Student: The target is a thioredoxin domain-containing protein, with this sequence: MQIIDATSPEQFQQLLAEHPRVLVDFHKDNCPGCRMLEMSLQRVGAGDAGHGTTLLRVQLEVVGEAFFKGLGLQQTPTLSVFRDGDERARLPGFQSPAQIEAAIGEYLGG

The starting design is a 70-residue minibinder: GEEEMAKIVLAMYEEKYAEGGMTDRELAAIIRRILSNFLTEAAIRRVMRRALRKAEDPGVREMVIRYFLN

Computed backbone of the complex, before any changes:
């Protein structure tokens, strides 16, 4: 699973257009739930379920609070699933490796 | 590894404790459920022993002993 840390709101949107199958990790500093979600994502990336999927990490402190609010994000962490630039699912809070694998299967279709 | 996991668990407890509205039993159950995705029962006990050595708050120390090390 390719991992990219977004550097700006503009780059984030460009990366969504460039990659057909994307998991987006919306996270921030001082967020233990964010660190636990990262562990789940690392587990998924080490297995076959993450093959062909891009993990795009979007940090509040980097892209700004106004951008998070503009996307309607109500908490961190939030894991979103994008296919061909369109958000197909938004999963707030901690997600286990099994939950992430299920979301890949359901929304990104194998 | 286990040392970093202990720091994360301690930070989760402190965050949820500050929010209120949850008993120690409920919080311990949530923490155990999350850790079980990554760790065996033996590894959870090792992590929680490390967290106990780091914890300064008496409530945190009591919760760890009662729900993870007893």
């Amino acid at each position: 699973m390719q991992i990219i840390d977004a550097t700006s709101p503009e780059q984030f949107q460009q990366l969504l257009a460039e990659h057909p199958r994307v998991l987006v990790d919306f996270h921030k500093d001082n967020c233990p739930g964010c660190r636990m979600l990262e562990m789940s994502l690392q587990r998924v990336g080490a297995g076959d379920a993450g093959h062909g999927t891009t993990l795009l990490r979007v940090q509040l402190e980097v892209v700004g609070e106004a951008f998070f609010k503009g996307l309607g994000l109500q908490q961190t962490p939030t894991l979103s699933v994008f296919r061909d630039g369109d958000e197909r699912a938004r999963l707030p809070g901690f997600q286990s490796p099994a939950q992430i694998e299920a979301a890949i299967g359901e929304y990104l279709g194998g | 590894g286990e040392e970093e996991m202990a720091k994360i668990v301690l930070a989760m407890y402190e965050e949820k404790y500050a929010e209120g509205g949850m008993t120690d039993r409920e919080l311990a159950a949530i923490i155990r459920r999350i850790l079980s995705n990554f760790l065996t029962e033996a590894a959870i006990r090792r992590v929680m022993r490390r967290a106990l050595r780091k914890a300064e708050d008496p409530g945190v120390r009591e919760m760890v002993i009662r729900y993870f090390l007893n």

What site does it recognize?

Tutor: A largely hydrophobic patch. The target's helices supply Pro32, Gly33, Arg35, Met36, Met39, Ser40, Arg43 and Pro97, and its loops add Asn30, Phe94 and Ser96. The binder faces it with its first two helices. All structures and binding outcomes here are computed rather than measured. Each design is compared with the baseline, the best one so far.

Student: What happens with isoleucine in place of Leu35 and methionine in place of Phe38 on the binder?

Tutor: Predicted affinity is far lower. Both sit in helix 2, where Leu35 only grazes target Met36, but Phe38 rests against the target's Met36, Met39, Ser40, Phe94 and Pro97. The variant cannot be placed reliably. Losing that broad ring is the likelier cause, though the changes are not separated.

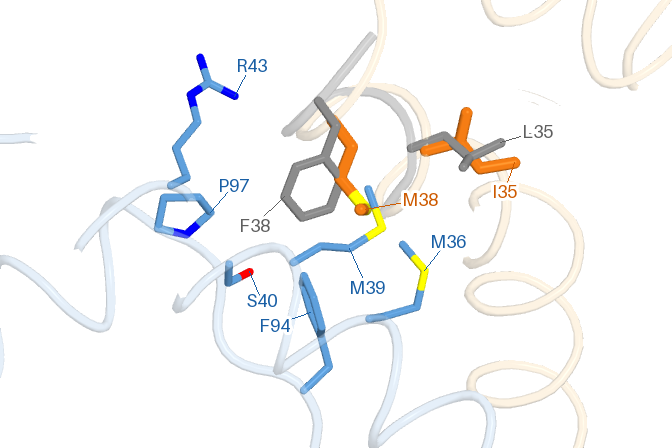
Methionine in place of Phe38 and isoleucine in place of Leu35, overlaid on the earlier pose, with old side chains gray, new ones orange and target residues, including Met36, Met39 and Phe94, blue. These views use one predicted model apiece and draw its polar contacts as dashes; the discussion ignores those that don't recur across predictions.

Student: And histidine in place of both Met5 and Asn37?

Tutor: That is predicted to weaken binding greatly. Met5, in helix 1, lies against target Met36 and Met39, while Asn37, in helix 2, touches target Pro97 and makes a backbone hydrogen bond to target Arg43. No dependable complex emerges. A polar ring may suit the methionines poorly, but either change could be responsible.

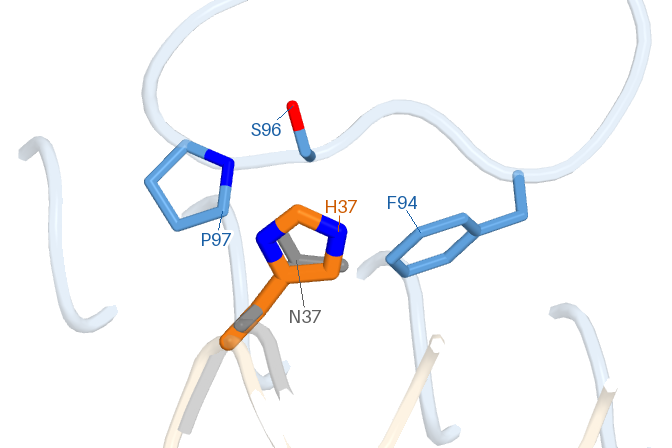
Histidine in place of Asn37, with target Phe94, Ser96 and Pro97.

Student: What about glycine in place of Ala11 with threonine in place of Ile34?

Tutor: The pair is predicted to impair binding. Ala11, in helix 1, meets target Pro32, and Ile34, in helix 2, meets target Met36 and Phe94. The new arrangement is uncertain. Both changes remove nonpolar surface and favor a helix less, so either could contribute.

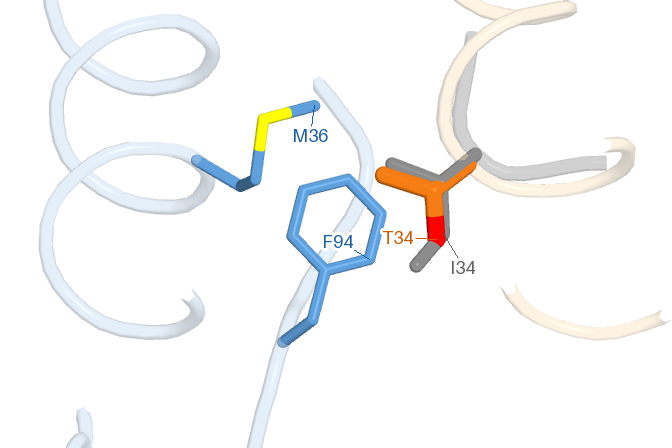
Threonine in place of Ile34, with target Met36 and Phe94.

Student: Suppose we have leucine in place of Ile8 and glutamate in place of Ile34.

Tutor: This is predicted to be severely damaging. Ile8, in helix 1, nestles against the target's Pro32, Arg35 and Met36, and the variant has no trustworthy placement. Leucine alters the shape there, while glutamate would bring charge beside target Met36 and Phe94. Their separate effects are unknown.

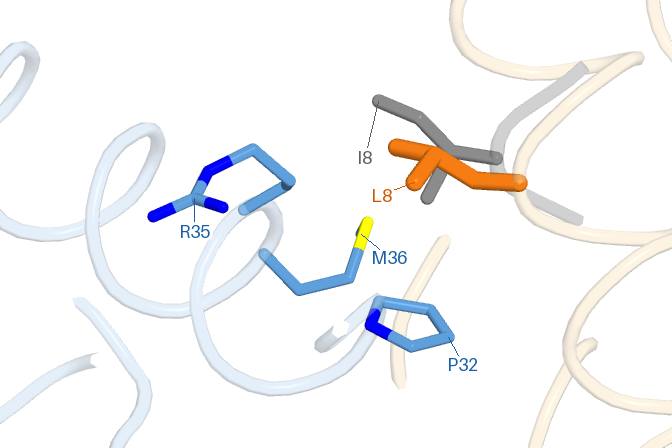
Leucine in place of Ile8, overlaid on the earlier pose, with target Pro32, Arg35 and Met36.

Student: How does tyrosine in place of Met12 fare?

Tutor: It is predicted to strengthen binding greatly. In helix 1, methionine touches target Pro32 and Met36; tyrosine keeps both and adds target Gly33. Glycine leaves its backbone exposed, plausibly offering a flat surface for the ring. Target Met36 also gains contact with binder Val9 and loses it with binder Phe38. This design becomes the baseline.

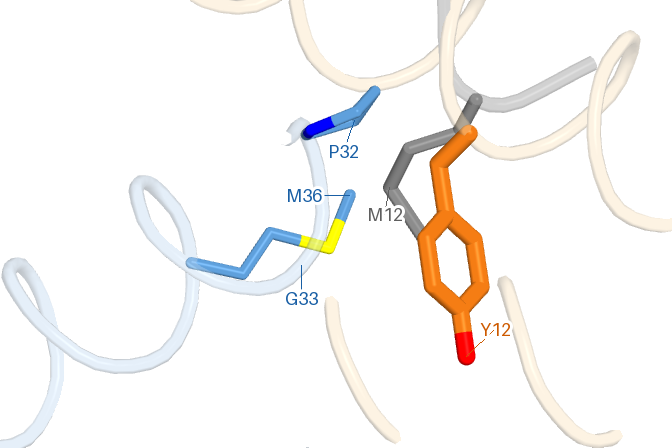
Tyrosine in place of Met12, with target Pro32, Gly33 and Met36.

Student: What does arginine in place of Tyr17 do?

Tutor: Predicted affinity is higher. Neither side chain at this helix 1 position holds a steady contact with the target. Elsewhere, binder Ile8 settles against target Pro32, and binder Val9 leaves target Met36. The effect may be indirect, as these shifts do not clearly explain it. Arg17 joins Tyr12 in the baseline.

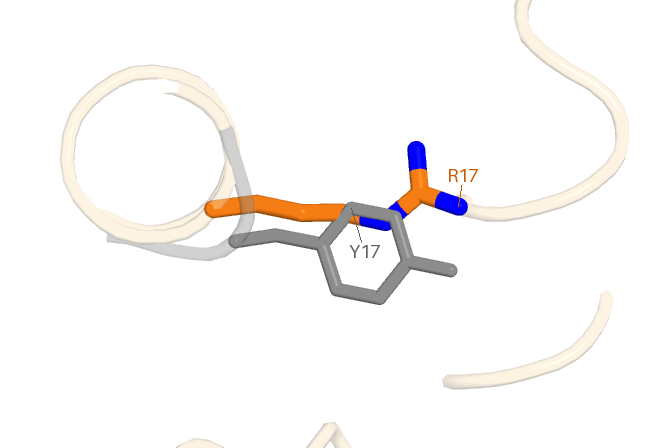
Arginine in place of Tyr17, with no target residue near enough to draw.

Student: And proline in place of Met5, together with isoleucine in place of Phe38?

Tutor: Together they are predicted to be very harmful. In this baseline, Met5 touches target Met39, while Phe38 contacts the target's Met39, Ser40, Arg43, Phe94 and Pro97, with a backbone hydrogen bond to Arg43. The variant's position is unresolved. Proline may disturb helix 1, and isoleucine cannot cover what a ring does, but neither can be singled out.

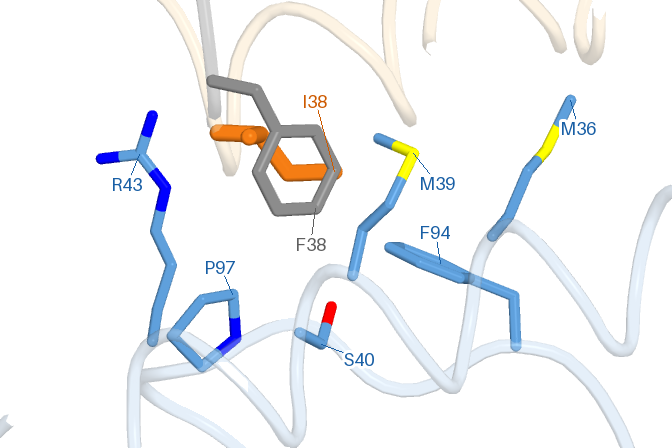
Isoleucine in place of Phe38, with target residues including Met39, Arg43 and Phe94.

Student: What about phenylalanine in place of Met5 alone?

Tutor: It is predicted to impair binding severely. The ring still touches target Met39, but binder Ile8 loses target Arg35 and binder Tyr12 loses target Gly33. Perhaps a rigid ring nudges helix 1 out of position where flexible methionine adapts.

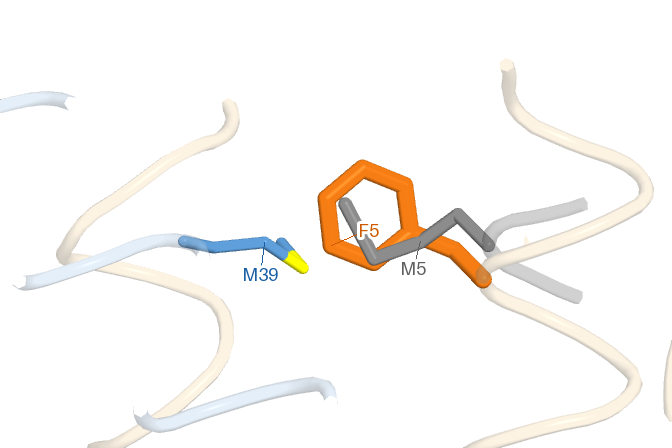
Phenylalanine in place of Met5, with target Met39.

Student: How about tyrosine in place of Met22?

Tutor: The change is predicted to be harmless, leaving affinity about the same. This loop position has no lasting target contact with either residue, which probably explains the indifference. The baseline keeps Met22.

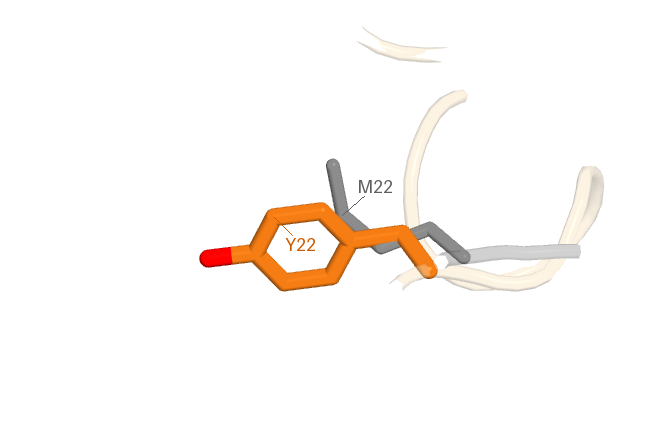
Tyrosine in place of Met22, with no target residue close enough to show.

Student: What comes of isoleucine in place of Leu10 plus arginine in place of Ile65?

Tutor: The combination is predicted to improve binding. Position 10 is in helix 1 and position 65 in helix 4, and neither steadily engages the target before or after. Binder Glu15 picks up target Pro32, while binder Tyr12 loses target Gly33. The contacts offer no clear reason, and neither change can take sole credit. Both enter the baseline.

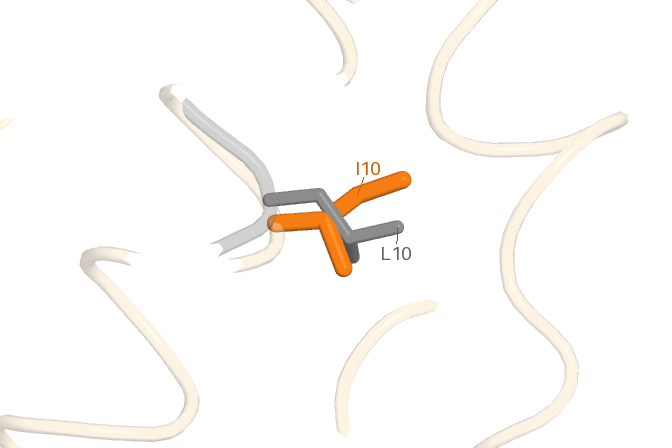
Isoleucine in place of Leu10, with no target residue within drawing range.

Student: And lysine in place of Ala11 with phenylalanine in place of Tyr12?

Tutor: Predicted affinity is much lower. Both original residues lean on target Pro32, and Tyr12 also on target Met36. The variant adds a long, charged side chain and removes a hydroxyl, but without a reliable complex the contacts cannot say which matters.

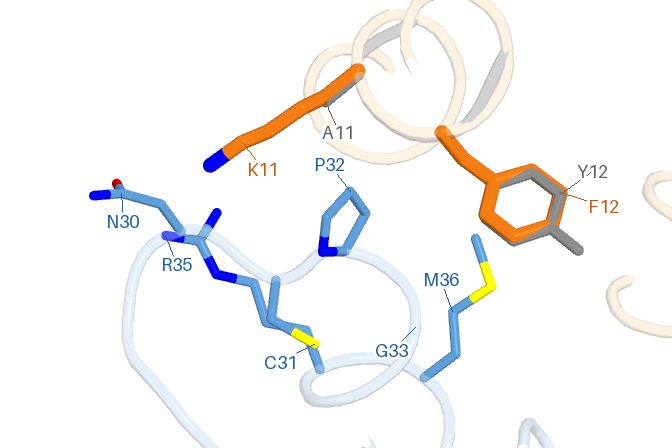
Phenylalanine in place of Tyr12 and lysine in place of Ala11, overlaid on the earlier pose, with target residues including Pro32, Gly33 and Met36.

Student: What does lysine in place of Ala11 do by itself?

Tutor: It is predicted to weaken binding. Lysine still touches target Pro32, though compact alanine presumably fits there more comfortably. The loss is smaller than for the pair, suggesting that the hydroxyl of binder Tyr12 matters too, at least alongside lysine.

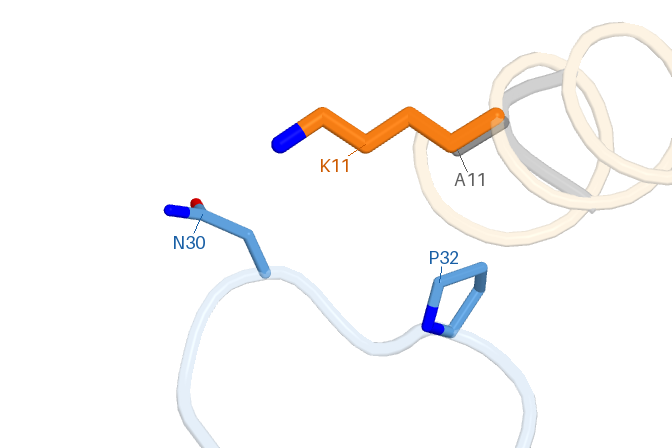
Lysine in place of Ala11, with target Asn30 and Pro32.

Student: What about phenylalanine in place of the binder's Leu39?

Tutor: That is predicted to be tolerated, with essentially unchanged affinity. This loop leucine has no persistent target contact, whereas phenylalanine reaches the target's Met39. An added contact evidently need not bring a benefit, and the baseline keeps leucine.

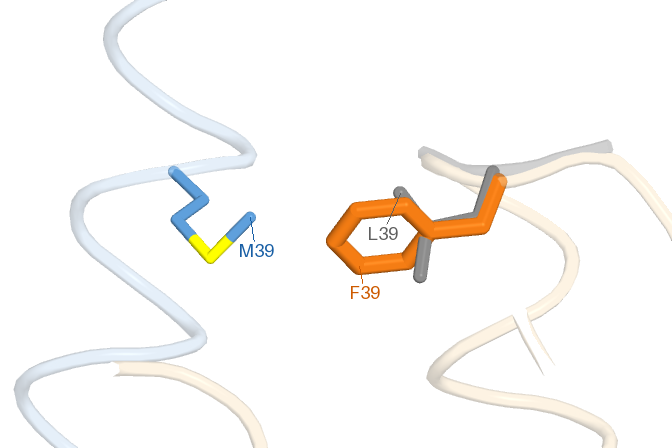
Phenylalanine in place of binder Leu39, with target Met39.

Student: How does glutamate in place of Asn37 turn out?

Tutor: Predicted affinity is lower. In this baseline, asparagine rests on target Pro97. Glutamate instead touches target Ser96 and makes a backbone hydrogen bond to target Arg43, with no salt bridge. Those contacts apparently do not repay the lost fit against the proline.

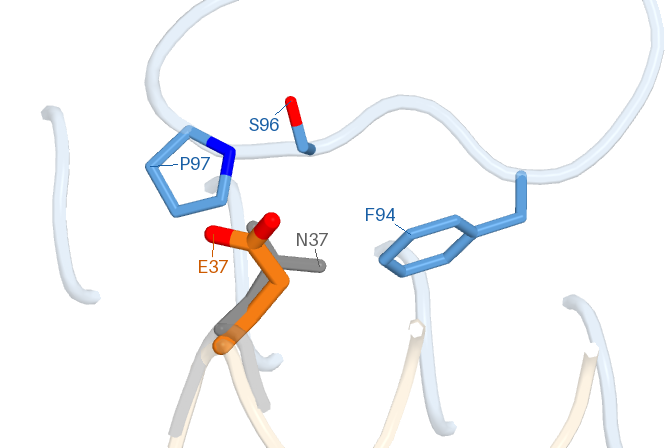
Glutamate in place of Asn37, with target Phe94, Ser96 and Pro97.

Student: And aspartate in place of Ile8?

Tutor: It is predicted to be highly damaging. Aspartate forms a salt bridge with target Arg35 but gives up isoleucine's close fit against the target's Pro32, Arg35 and Met36. Binder Glu15 also loses target Pro32. Charged groups must shed water to pair, so the bridge is probably a poor trade for hydrophobic contact.

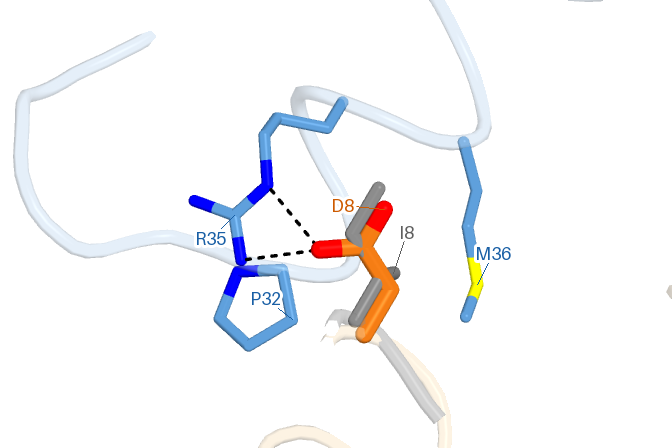
Aspartate in place of Ile8, with target Pro32, Arg35 and Met36.

Student: What happens with valine in place of Tyr12?

Tutor: This change is predicted to weaken binding sharply. Tyrosine spans target Pro32 and Met36, and with valine no convincing bound arrangement remains. Valine is probably too short to cover that surface, and its branching is less suited to a helix.

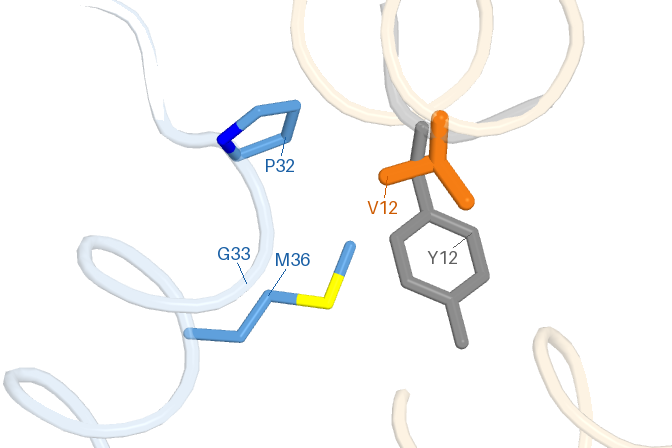
Valine in place of Tyr12, overlaid on the earlier pose, with target Pro32, Gly33 and Met36.

Student: Which design is best overall?

Tutor: The one with isoleucine in place of Leu10, tyrosine in place of Met12, and arginine in place of both Tyr17 and Ile65. Its predicted affinity is far higher than the starting design's, and its interface is confidently modelled. Its sequence is: GEEEMAKIVIAYYEEKRAEGGMTDRELAAIIRRILSNFLTEAAIRRVMRRALRKAEDPGVREMVRRYFLN

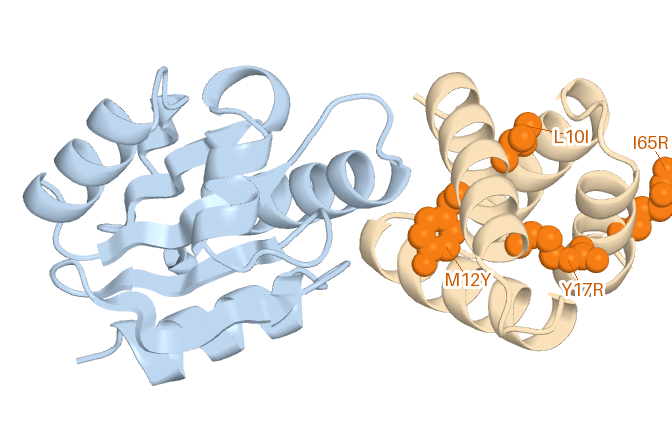
The whole final complex, with the target pale blue, the binder pale orange and side chains that differ from the start as orange spheres.

Student: So what does this target want from a binder?

Tutor: The predictions favor closely fitted, mostly nonpolar side chains on two helices. On binder helix 1, that means flexible Met5 against target Met39, hydrophobic Ile8 and aromatic Tyr12 over target Pro32 and Met36, and small Ala11 beside target Pro32, which binder Glu15 also touches. Tyrosine at position 12 is the clearest single gain.

On helix 2, they favor neutral Asn37 against target Pro97, hydrophobic Ile34 against target Met36 and Phe94, and the ring of Phe38 among target Met39, Phe94 and Pro97, although the evidence for Ile34 and Phe38 comes only from paired changes. Away from the interface, Arg17 and the combination of Ile10 and Arg65 are predicted to be helpful, for unclear reasons.

They disfavor a bulky ring at binder position 5, a short side chain at 12, and the charged replacements tried at 8, 11 and 37, even where a salt bridge or hydrogen bond appears in return.